# Designing a minibinder for a peptidase inhibitor family I36 protein

The target is a peptidase inhibitor family I36 protein from Streptosporangiaceae, possibly one domain of it. Its site combines strands rich in aromatic side chains with loops bearing glycines and charged residues.

Target: MAANKRGWRYTTFFTALAVAAATVVGAPRPALAGHDGYCDVAAEDGNLCLYRDSDYTGGMLDFTRTDHNYTSSADVFWIDFSESGININDQVSSIVNAETRCVWYLYRDIEFGGGGFWLPIGTNISNLALVSGNYNDAISSHYKWTGTKECTNGSTGQ

Starting binder: KNFFVFDPPELEELKKKVKDPEAKKLIEQILKLMEEIDKLRDSEDKNMEEIYEVMDQILELMDKLRAILEKEEQ

Folding the sequences together gives this model.
């Protein structure tokens, strides 16, 4: 009954202040495709690229968002632009980080458990065995955090 | 390069080494919140929104801790 009053109170028109900037804001650039087998390092909203082997080899899965559980059946390495069937959980050995605005946190266990490490903006890791505590073949989830005002597509917990 | 690692044993060792009392307090708070993540993750009615909210608290504290640690190294 009353749910149909939303336009009356605040016209959606004023949420469309976003519409006054609609040509600018109403259609934010589509998120870059994750899971397409291409590590996009040139885009403003660059990928987190997780490689099976050291030195950025052995297949790759690319991300643009938080992934709380690498055991998902969709989380497989891609080789030559095709899904490999190899689940990434506890199999990642190197990382390319093309993100320039948001901060990545990578975790030992699913749902951000077990401790982890933060990945500085623009930092690649050629061998996870060299990260203190040895993170080779140990990562199970990651969190993209809105740590700066420039980061508009990280998780905020809100 | 040596990345900021926040495994609980490494945070406990870091707590022993830092000089700044605020850094010690931040480490204790971070460790408590990480235990809360474990509880929320393991609960029968797991609520990802609560997990994300606690994560944001942890990450704000980690940011403050990193700033203090940077000053101590200088």
């Amino acid at each position: 009954m009353a749910a149909n009053k939303r336009g009356w109170r605040y016209t959606t028109f004023f949420t469309a202040l976003a519409v006054a900037a609609a040509t600018v804001v109403g259609a934010p650039r589509p998120a870059l495709a994750g899971h397409d087998g291409y590590c996009d390092v040139a885009a403003e909203d660059g990928n987190l690229c997780l490689y099976r082997d050291s030195d950025y080899t052995g297949g790759m899965l690319d991300f643009t968002r938080t992934d709380h559980n690498y055991t998902s059946s969709a989380d497989v390495f891609w080789i030559d632009f095709s899904e490999s069937g190899i689940n990434i959980n506890d199999q990642v050995s190197s990382i390319v980080n093309a993100e320039t605005r948001c901060v990545w946190y990578l975790y030992r266990d699913i749902e951000f458990g077990g401790g982890g490490f933060w990945l500085p903006i623009g930092t690649n890791i050629s061998n996870l065995a060299l990260v203190s505590g040895n993170y080779n073949d140990a990562i199970s989830s990651h969190y993209k955090w809105t740590g700066t005002k420039e980061c508009t597509n990280g998780s905020t917990g809100q | 390069k040596n990345f900021f690692v926040f495994d609980p044993p490494e945070l406990e060792e870091l707590k022993k080494k830092v000089k700044d009392p605020e850094a010690k307090k931040l480490i204790e708070q971070i460790l408590k919140l990480m235990e809360e993540i474990d509880k929320l993750r393991d609960s029968e009615d797991k609520n990802m929104e609560e997990i994300y909210e606690v994560m944001d608290q942890i990450l704000e504290l980690m940011d403050k801790l990193r700033a203090i640690l940077e000053k101590e190294e200088q």

The 74-residue binder meets this site mainly through its N-terminal loop and third helix. All structures and binding effects here are computed, not measured. Each round mutates the incumbent, the best design so far. Residues numbered above 74 always belong to the target.

## Round 1

Do V5M and E49H together improve predicted binding?

Result: No, they make it much worse. The binder's loop residue V5 rests against target S132, while E49, in helix 3, has no steady partner. The variant has no reliable pose, and neither mutation can be blamed alone.

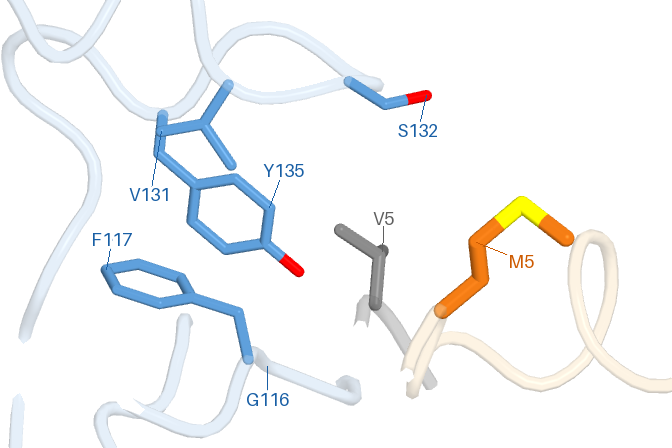
V5M overlaid on the earlier pose near target S132 and Y135, with the old side chain gray, the new one orange and target residues blue. Each close-up shows one of several predicted models, with close polar atoms joined by dashes; the description keeps to bonds found in a majority of the models.

## Round 2

Does R41K cost anything in modelled binding?

Result: Yes, a great deal. From helix 2, R41 forms a salt bridge with target D109 and leans on E111. Lysine keeps the charge, yet the binder cannot be placed confidently, suggesting that arginine's reach or broad guanidinium group matters.

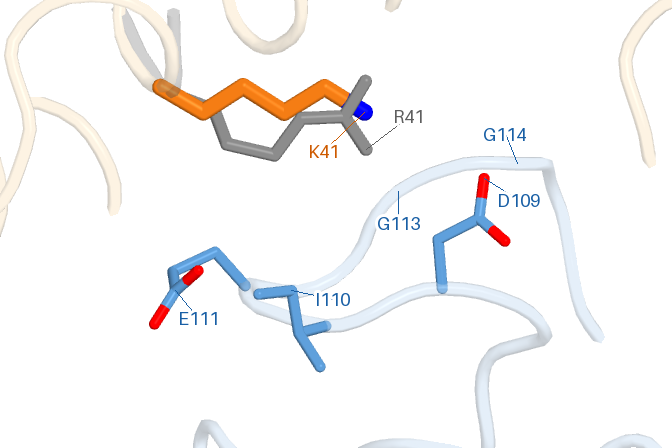
R41K overlaid on the earlier pose near target D109 and E111.

## Round 3

Which word fits the predicted binding of F6V: stronger or weaker?

Result: Weaker, by far. The binder's loop residue F6 nestles among target Y105, Y107, G115, G116 and F117, with a backbone hydrogen bond to G116. Valine yields no dependable pose and is probably too short to replace the ring.

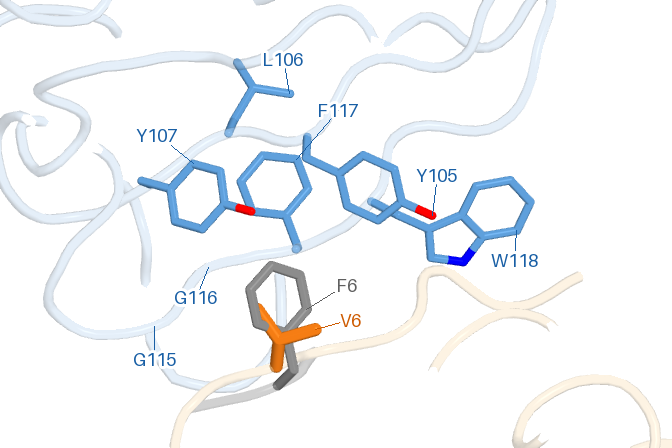
F6V overlaid on the earlier pose near target Y105, Y107 and G116.

## Round 4

Is Y52L predicted to hold the target more firmly than the incumbent does?

Result: No, much less firmly. Y52, in helix 3, lies against target F112, Y143 and G157. With leucine the pose is uncertain; these aromatic neighbors may need a broad ring to lie against.

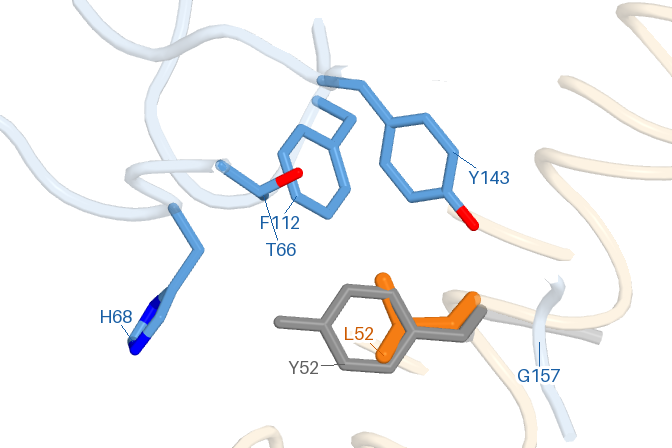
Y52L overlaid on the earlier pose near target F112 and Y143.

## Round 5

Is F4I expected to increase affinity?

Result: No, a decrease is expected. The loop residue F4 touches target W118 and pairs with its backbone. Isoleucine branches close to the main chain and might disturb that pairing, but there is no reliable pose to confirm this.

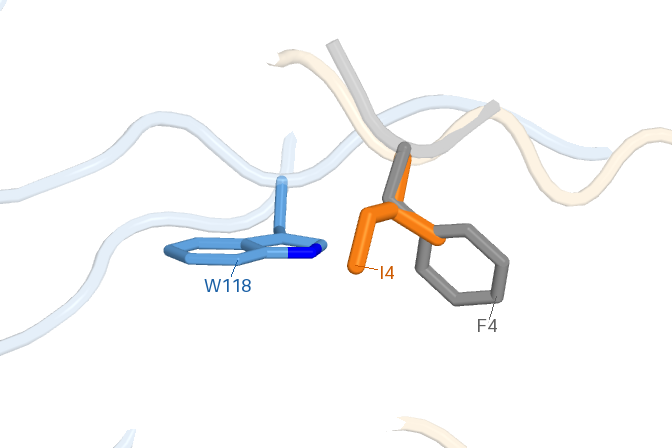
F4I beside target W118.

## Round 6

Is the F6Y variant predicted to bind less or more avidly than the incumbent?

Result: Far less avidly. Tyrosine adds only a hydroxyl to the ring seated by target Y105 and Y107, yet no convincing pose emerges. The niche may lack room, or a hydrogen-bond partner, for that group.

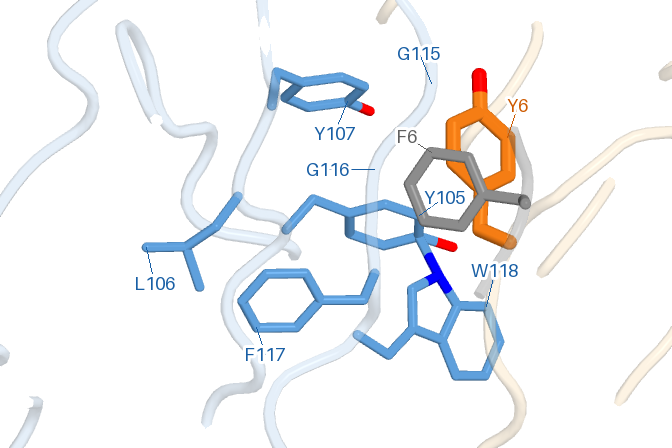
F6Y among target Y105, Y107 and F117.

## Round 7

Does L59M improve computed binding?

Result: Yes, and the variant becomes the incumbent. Like leucine, methionine at this helix 3 position contacts target Y105, Y143 and W145, and its flexible chain may fit the rings better. Elsewhere, binder D63 gains a hydrogen bond to W145, while K46 loses its packing against E111.

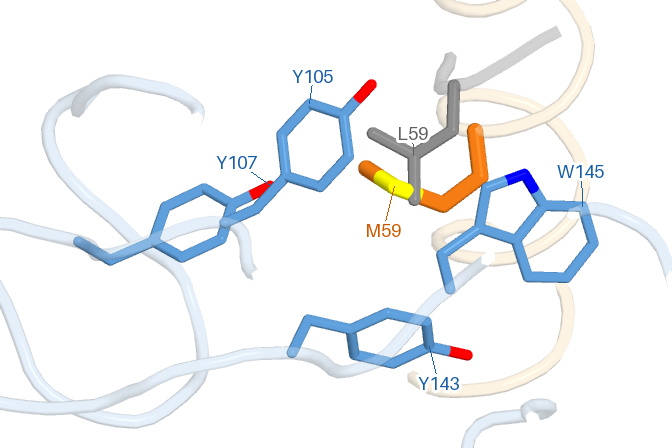
L59M beside target Y105, Y143 and W145.

## Round 8

Do F4M and M59H cost anything in predicted binding?

Result: No, they gain binding, and both are carried forward. M4 preserves the packing and backbone bond with target W118. H59 keeps methionine's aromatic neighbors and adds a hydrogen bond to Y107. Binder R41 also gains a bond to the I110 backbone and contact with G113. Histidine's polar ring plausibly helps, but this round cannot divide the credit.

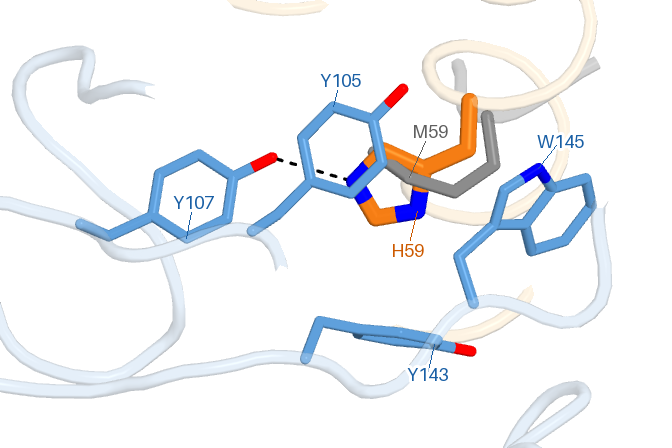
M59H beside target Y105, Y107, Y143 and W145.

## Round 9

With D7N and I51L, is modelled binding stronger or weaker?

Result: Weaker. In the binder's loop, N7 keeps aspartate's hydrogen bonds to target Y135 and the G116 backbone but loses the salt bridge to R108. In helix 3, L51 touches E111 and F112 as isoleucine does. The lost charge is the likelier cause, though it is not isolated.

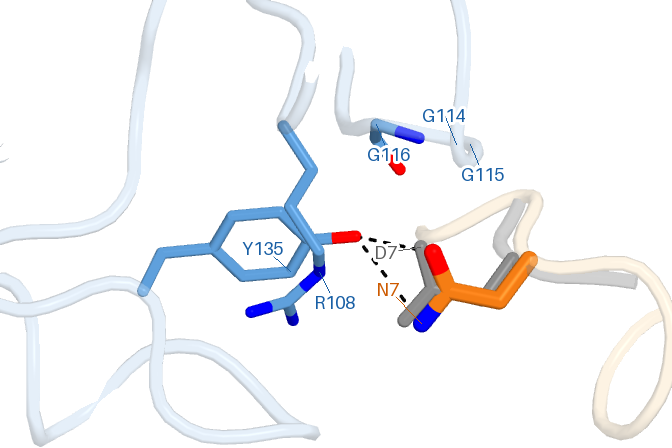
D7N near target R108, G116 and Y135.

## Round 10

Is D7T predicted to leave the target more firmly bound?

Result: No, less firmly. Threonine rests against target G115, giving up aspartate's links to R108, G116 and Y135. Binder E10 also loses its hydrogen bond to S132. A new backbone bond between binder F3 and W118 apparently cannot compensate.

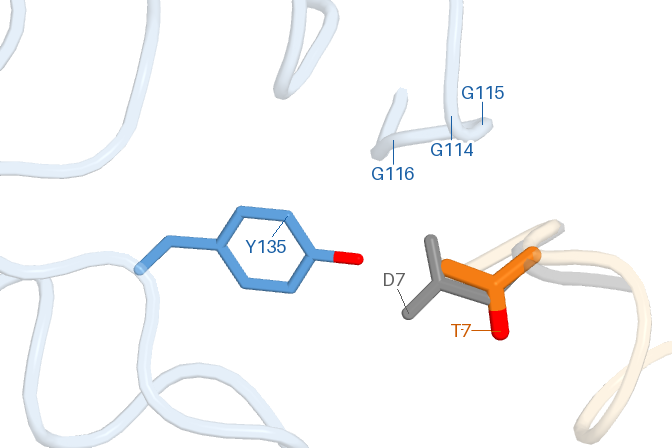
D7T near target G115, G116 and Y135, with the old binder overlaid on the new pose.

## Round 11

Are E10Y and Y52Q expected to increase affinity?

Result: No, a large decrease is expected. In helix 1, E10 hydrogen-bonds to target S132, which Y10 only grazes. Q52 retains contact with Y143 but loses F112. That fits the preference for a ring inferred in round 4, although either mutation could contribute.

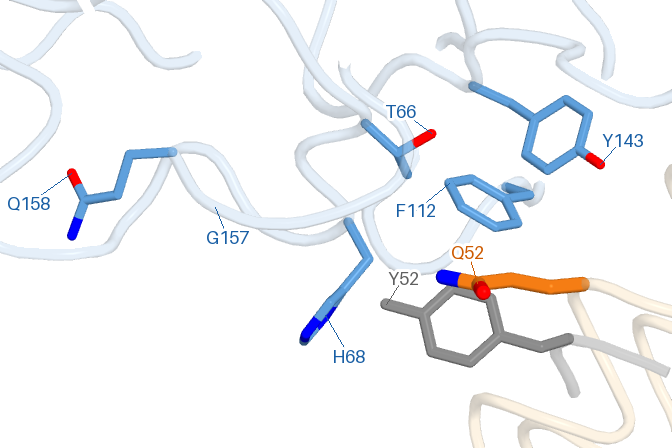
Y52Q near target F112 and Y143.

## Round 12

With M55E and M62V, does the modelled binder attach less or more avidly?

Result: Much less avidly. Both methionines lie in helix 3, M55 against target Y107, F112 and Y143, and M62 against Y105. The variant's placement is unresolved. Burying a charge among rings is probably costly, and the shorter valine may also sacrifice packing.

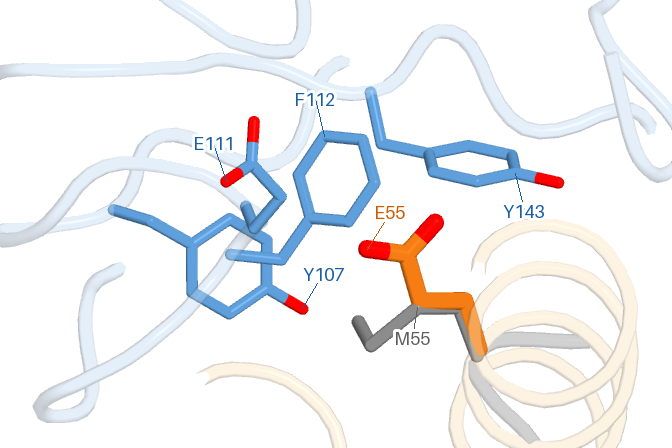
M55E overlaid on the earlier pose near target Y107, F112 and Y143.

## Round 13

Do F3L and M55H improve predicted binding?

Result: No, they make it far worse. The loop residue F3 covers target P120, T123 and I125, and leucine offers less surface. Histidine, like glutamate before it, brings polarity to M55's aromatic surroundings. Either could explain why no trustworthy pose is found.

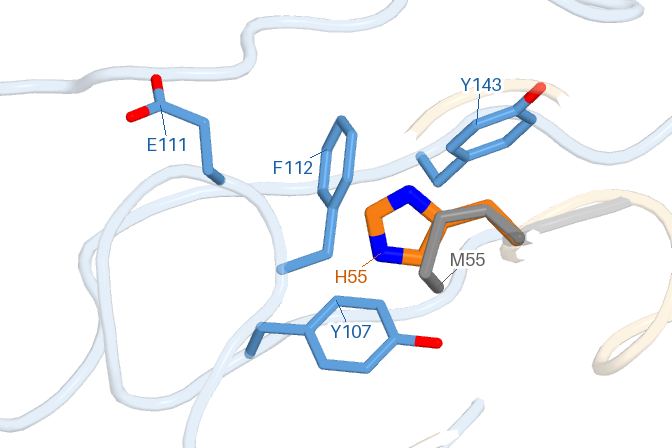
M55H overlaid on the earlier pose near target Y107, F112 and Y143.

## Round 14

Do D7G and R66V cost anything in computed binding?

Result: Yes, much is lost. G7 merely brushes target G115 and G116, without aspartate's polar links. In helix 3, V66 still touches W118 but lacks arginine's hydrogen bond to Y105. The bond from binder E10 to S132 disappears too, so losses in separate places probably add up.

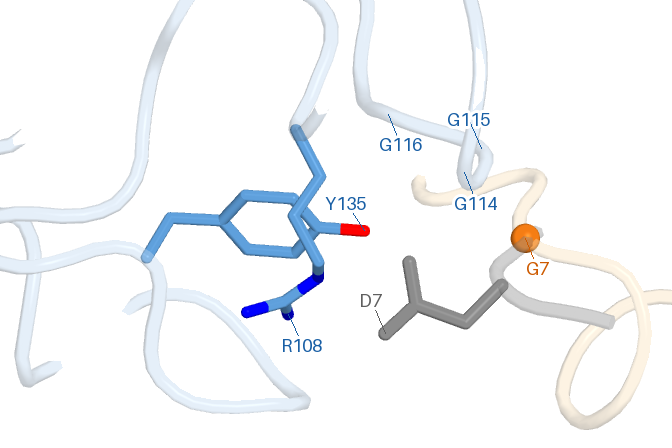
D7G near target R108, G115 and G116.

## Round 15

Is predicted binding stronger or weaker with H59F?

Result: Much weaker. Phenylalanine is larger than histidine and cannot make its hydrogen bond to target Y107. No reliable pose remains, suggesting that a ring alone is insufficient. Since leucine and methionine are accommodated without that bond, rigid bulk may be part of the problem.

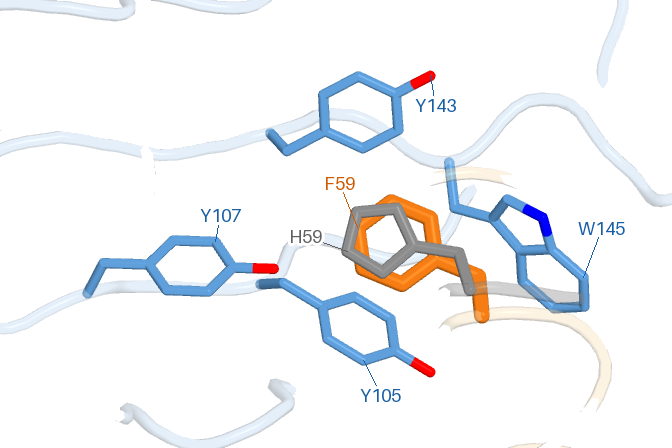
H59F beside target Y105, Y107, Y143 and W145.

## Round 16

Is H59N predicted to grip the target more firmly than the incumbent?

Result: No, far less firmly. Asparagine still meets target Y105 and W145 but loses the Y143 contact and the Y107 hydrogen bond. Binder R41 also lets go of I110 and G113. A small polar group seems unable to span this aromatic patch.

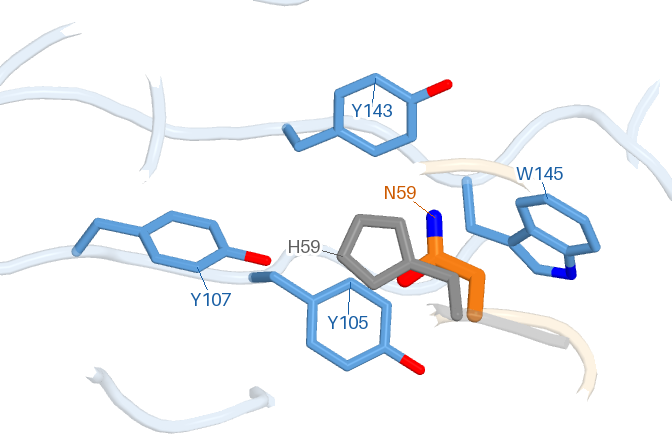
H59N beside target Y105, Y107, Y143 and W145.

## Round 17

Are D38Y and I51R expected to raise affinity?

Result: No, a decrease is expected. D38, in helix 2, scarcely reaches the target, whereas Y38 hydrogen-bonds to the G114 backbone. R51 trades isoleucine's packing against E111 and F112 for a salt bridge to E111. Binder R41 switches from I110 and G113 to a salt bridge with D109, and F6 loses G115. The new polar links apparently do not repay these losses.

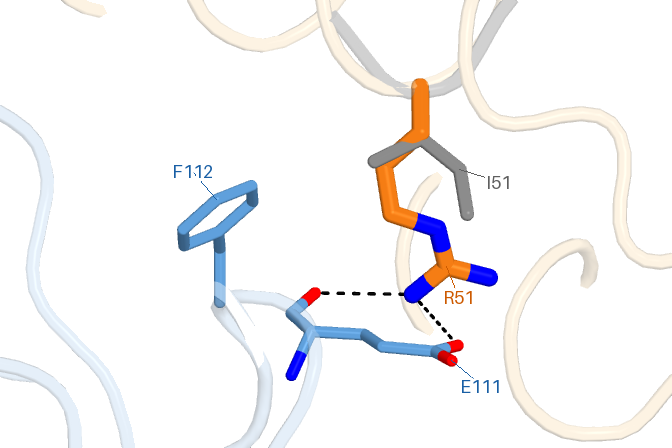
I51R beside target E111 and F112.

## Round 18

With F6P and D63Q, is the binder predicted to attach less or more avidly?

Result: Far less avidly. Proline lacks both the aromatic ring and a backbone NH, and it only skims target G115. The pose shifts: binder F3 replaces M4 as the backbone partner of W118, and D7 loses its links to R108 and G116. In helix 3, Q63 still touches W145 but hydrogen-bonds to Y105 instead. Rounds 3 and 6 make F6P the likelier cause.

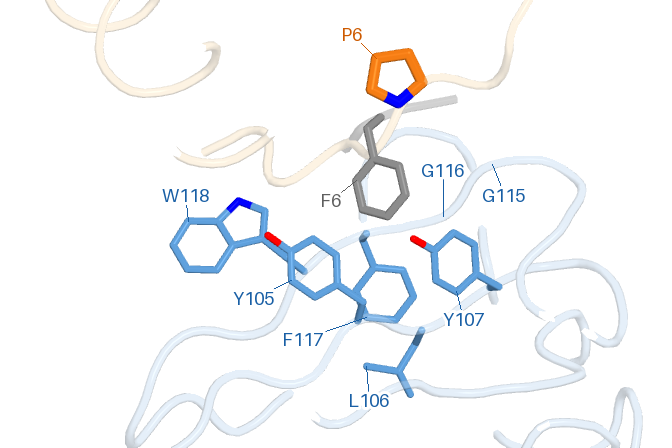
F6P near target Y105, Y107, G115 and G116.

## What the target wants from a binder

The best design is the incumbent from round 8. It differs from the start by F4M and L59H and is predicted to bind far better.

Final binder: KNFMVFDPPELEELKKKVKDPEAKKLIEQILKLMEEIDKLRDSEDKNMEEIYEVMDQIHELMDKLRAILEKEEQ

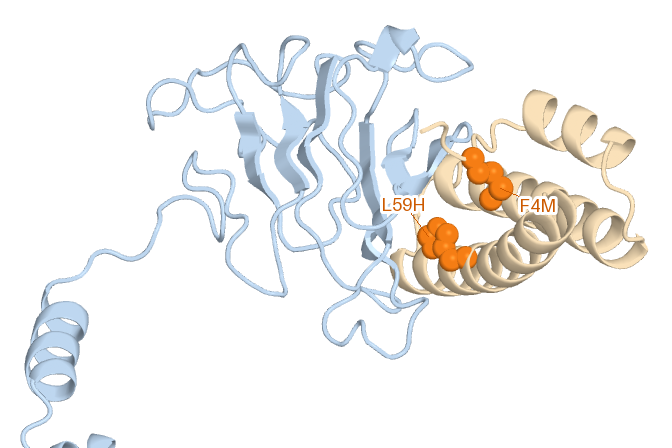
The whole final complex, with the target pale blue, the binder pale orange and the changed side chains M4 and H59 as orange spheres.

In the binder's N-terminal loop, the predictions favor backbone pairing with target G116 and W118, phenylalanine at position 6, and aspartate at 7 to engage R108. F3 adds packing, and position 4 accommodates phenylalanine or methionine but fares worse with isoleucine. In helix 2, arginine is favored over lysine at 41.

Along helix 3, the predictions favor hydrophobic or aromatic side chains, as in I51, Y52 and M55, against the target's rings. Position 59 appears to suit a medium-sized side chain that spans Y105, Y143 and W145, with histidine also bonding to Y107. Binder D56, D63 and R66 supply hydrogen bonds around this patch.

The predictions discourage replacing F6 or Y52, removing the charge at 7, and putting phenylalanine or asparagine at 59. They also argue against charged or polar side chains at 51 and 55, although that evidence comes only from paired mutations.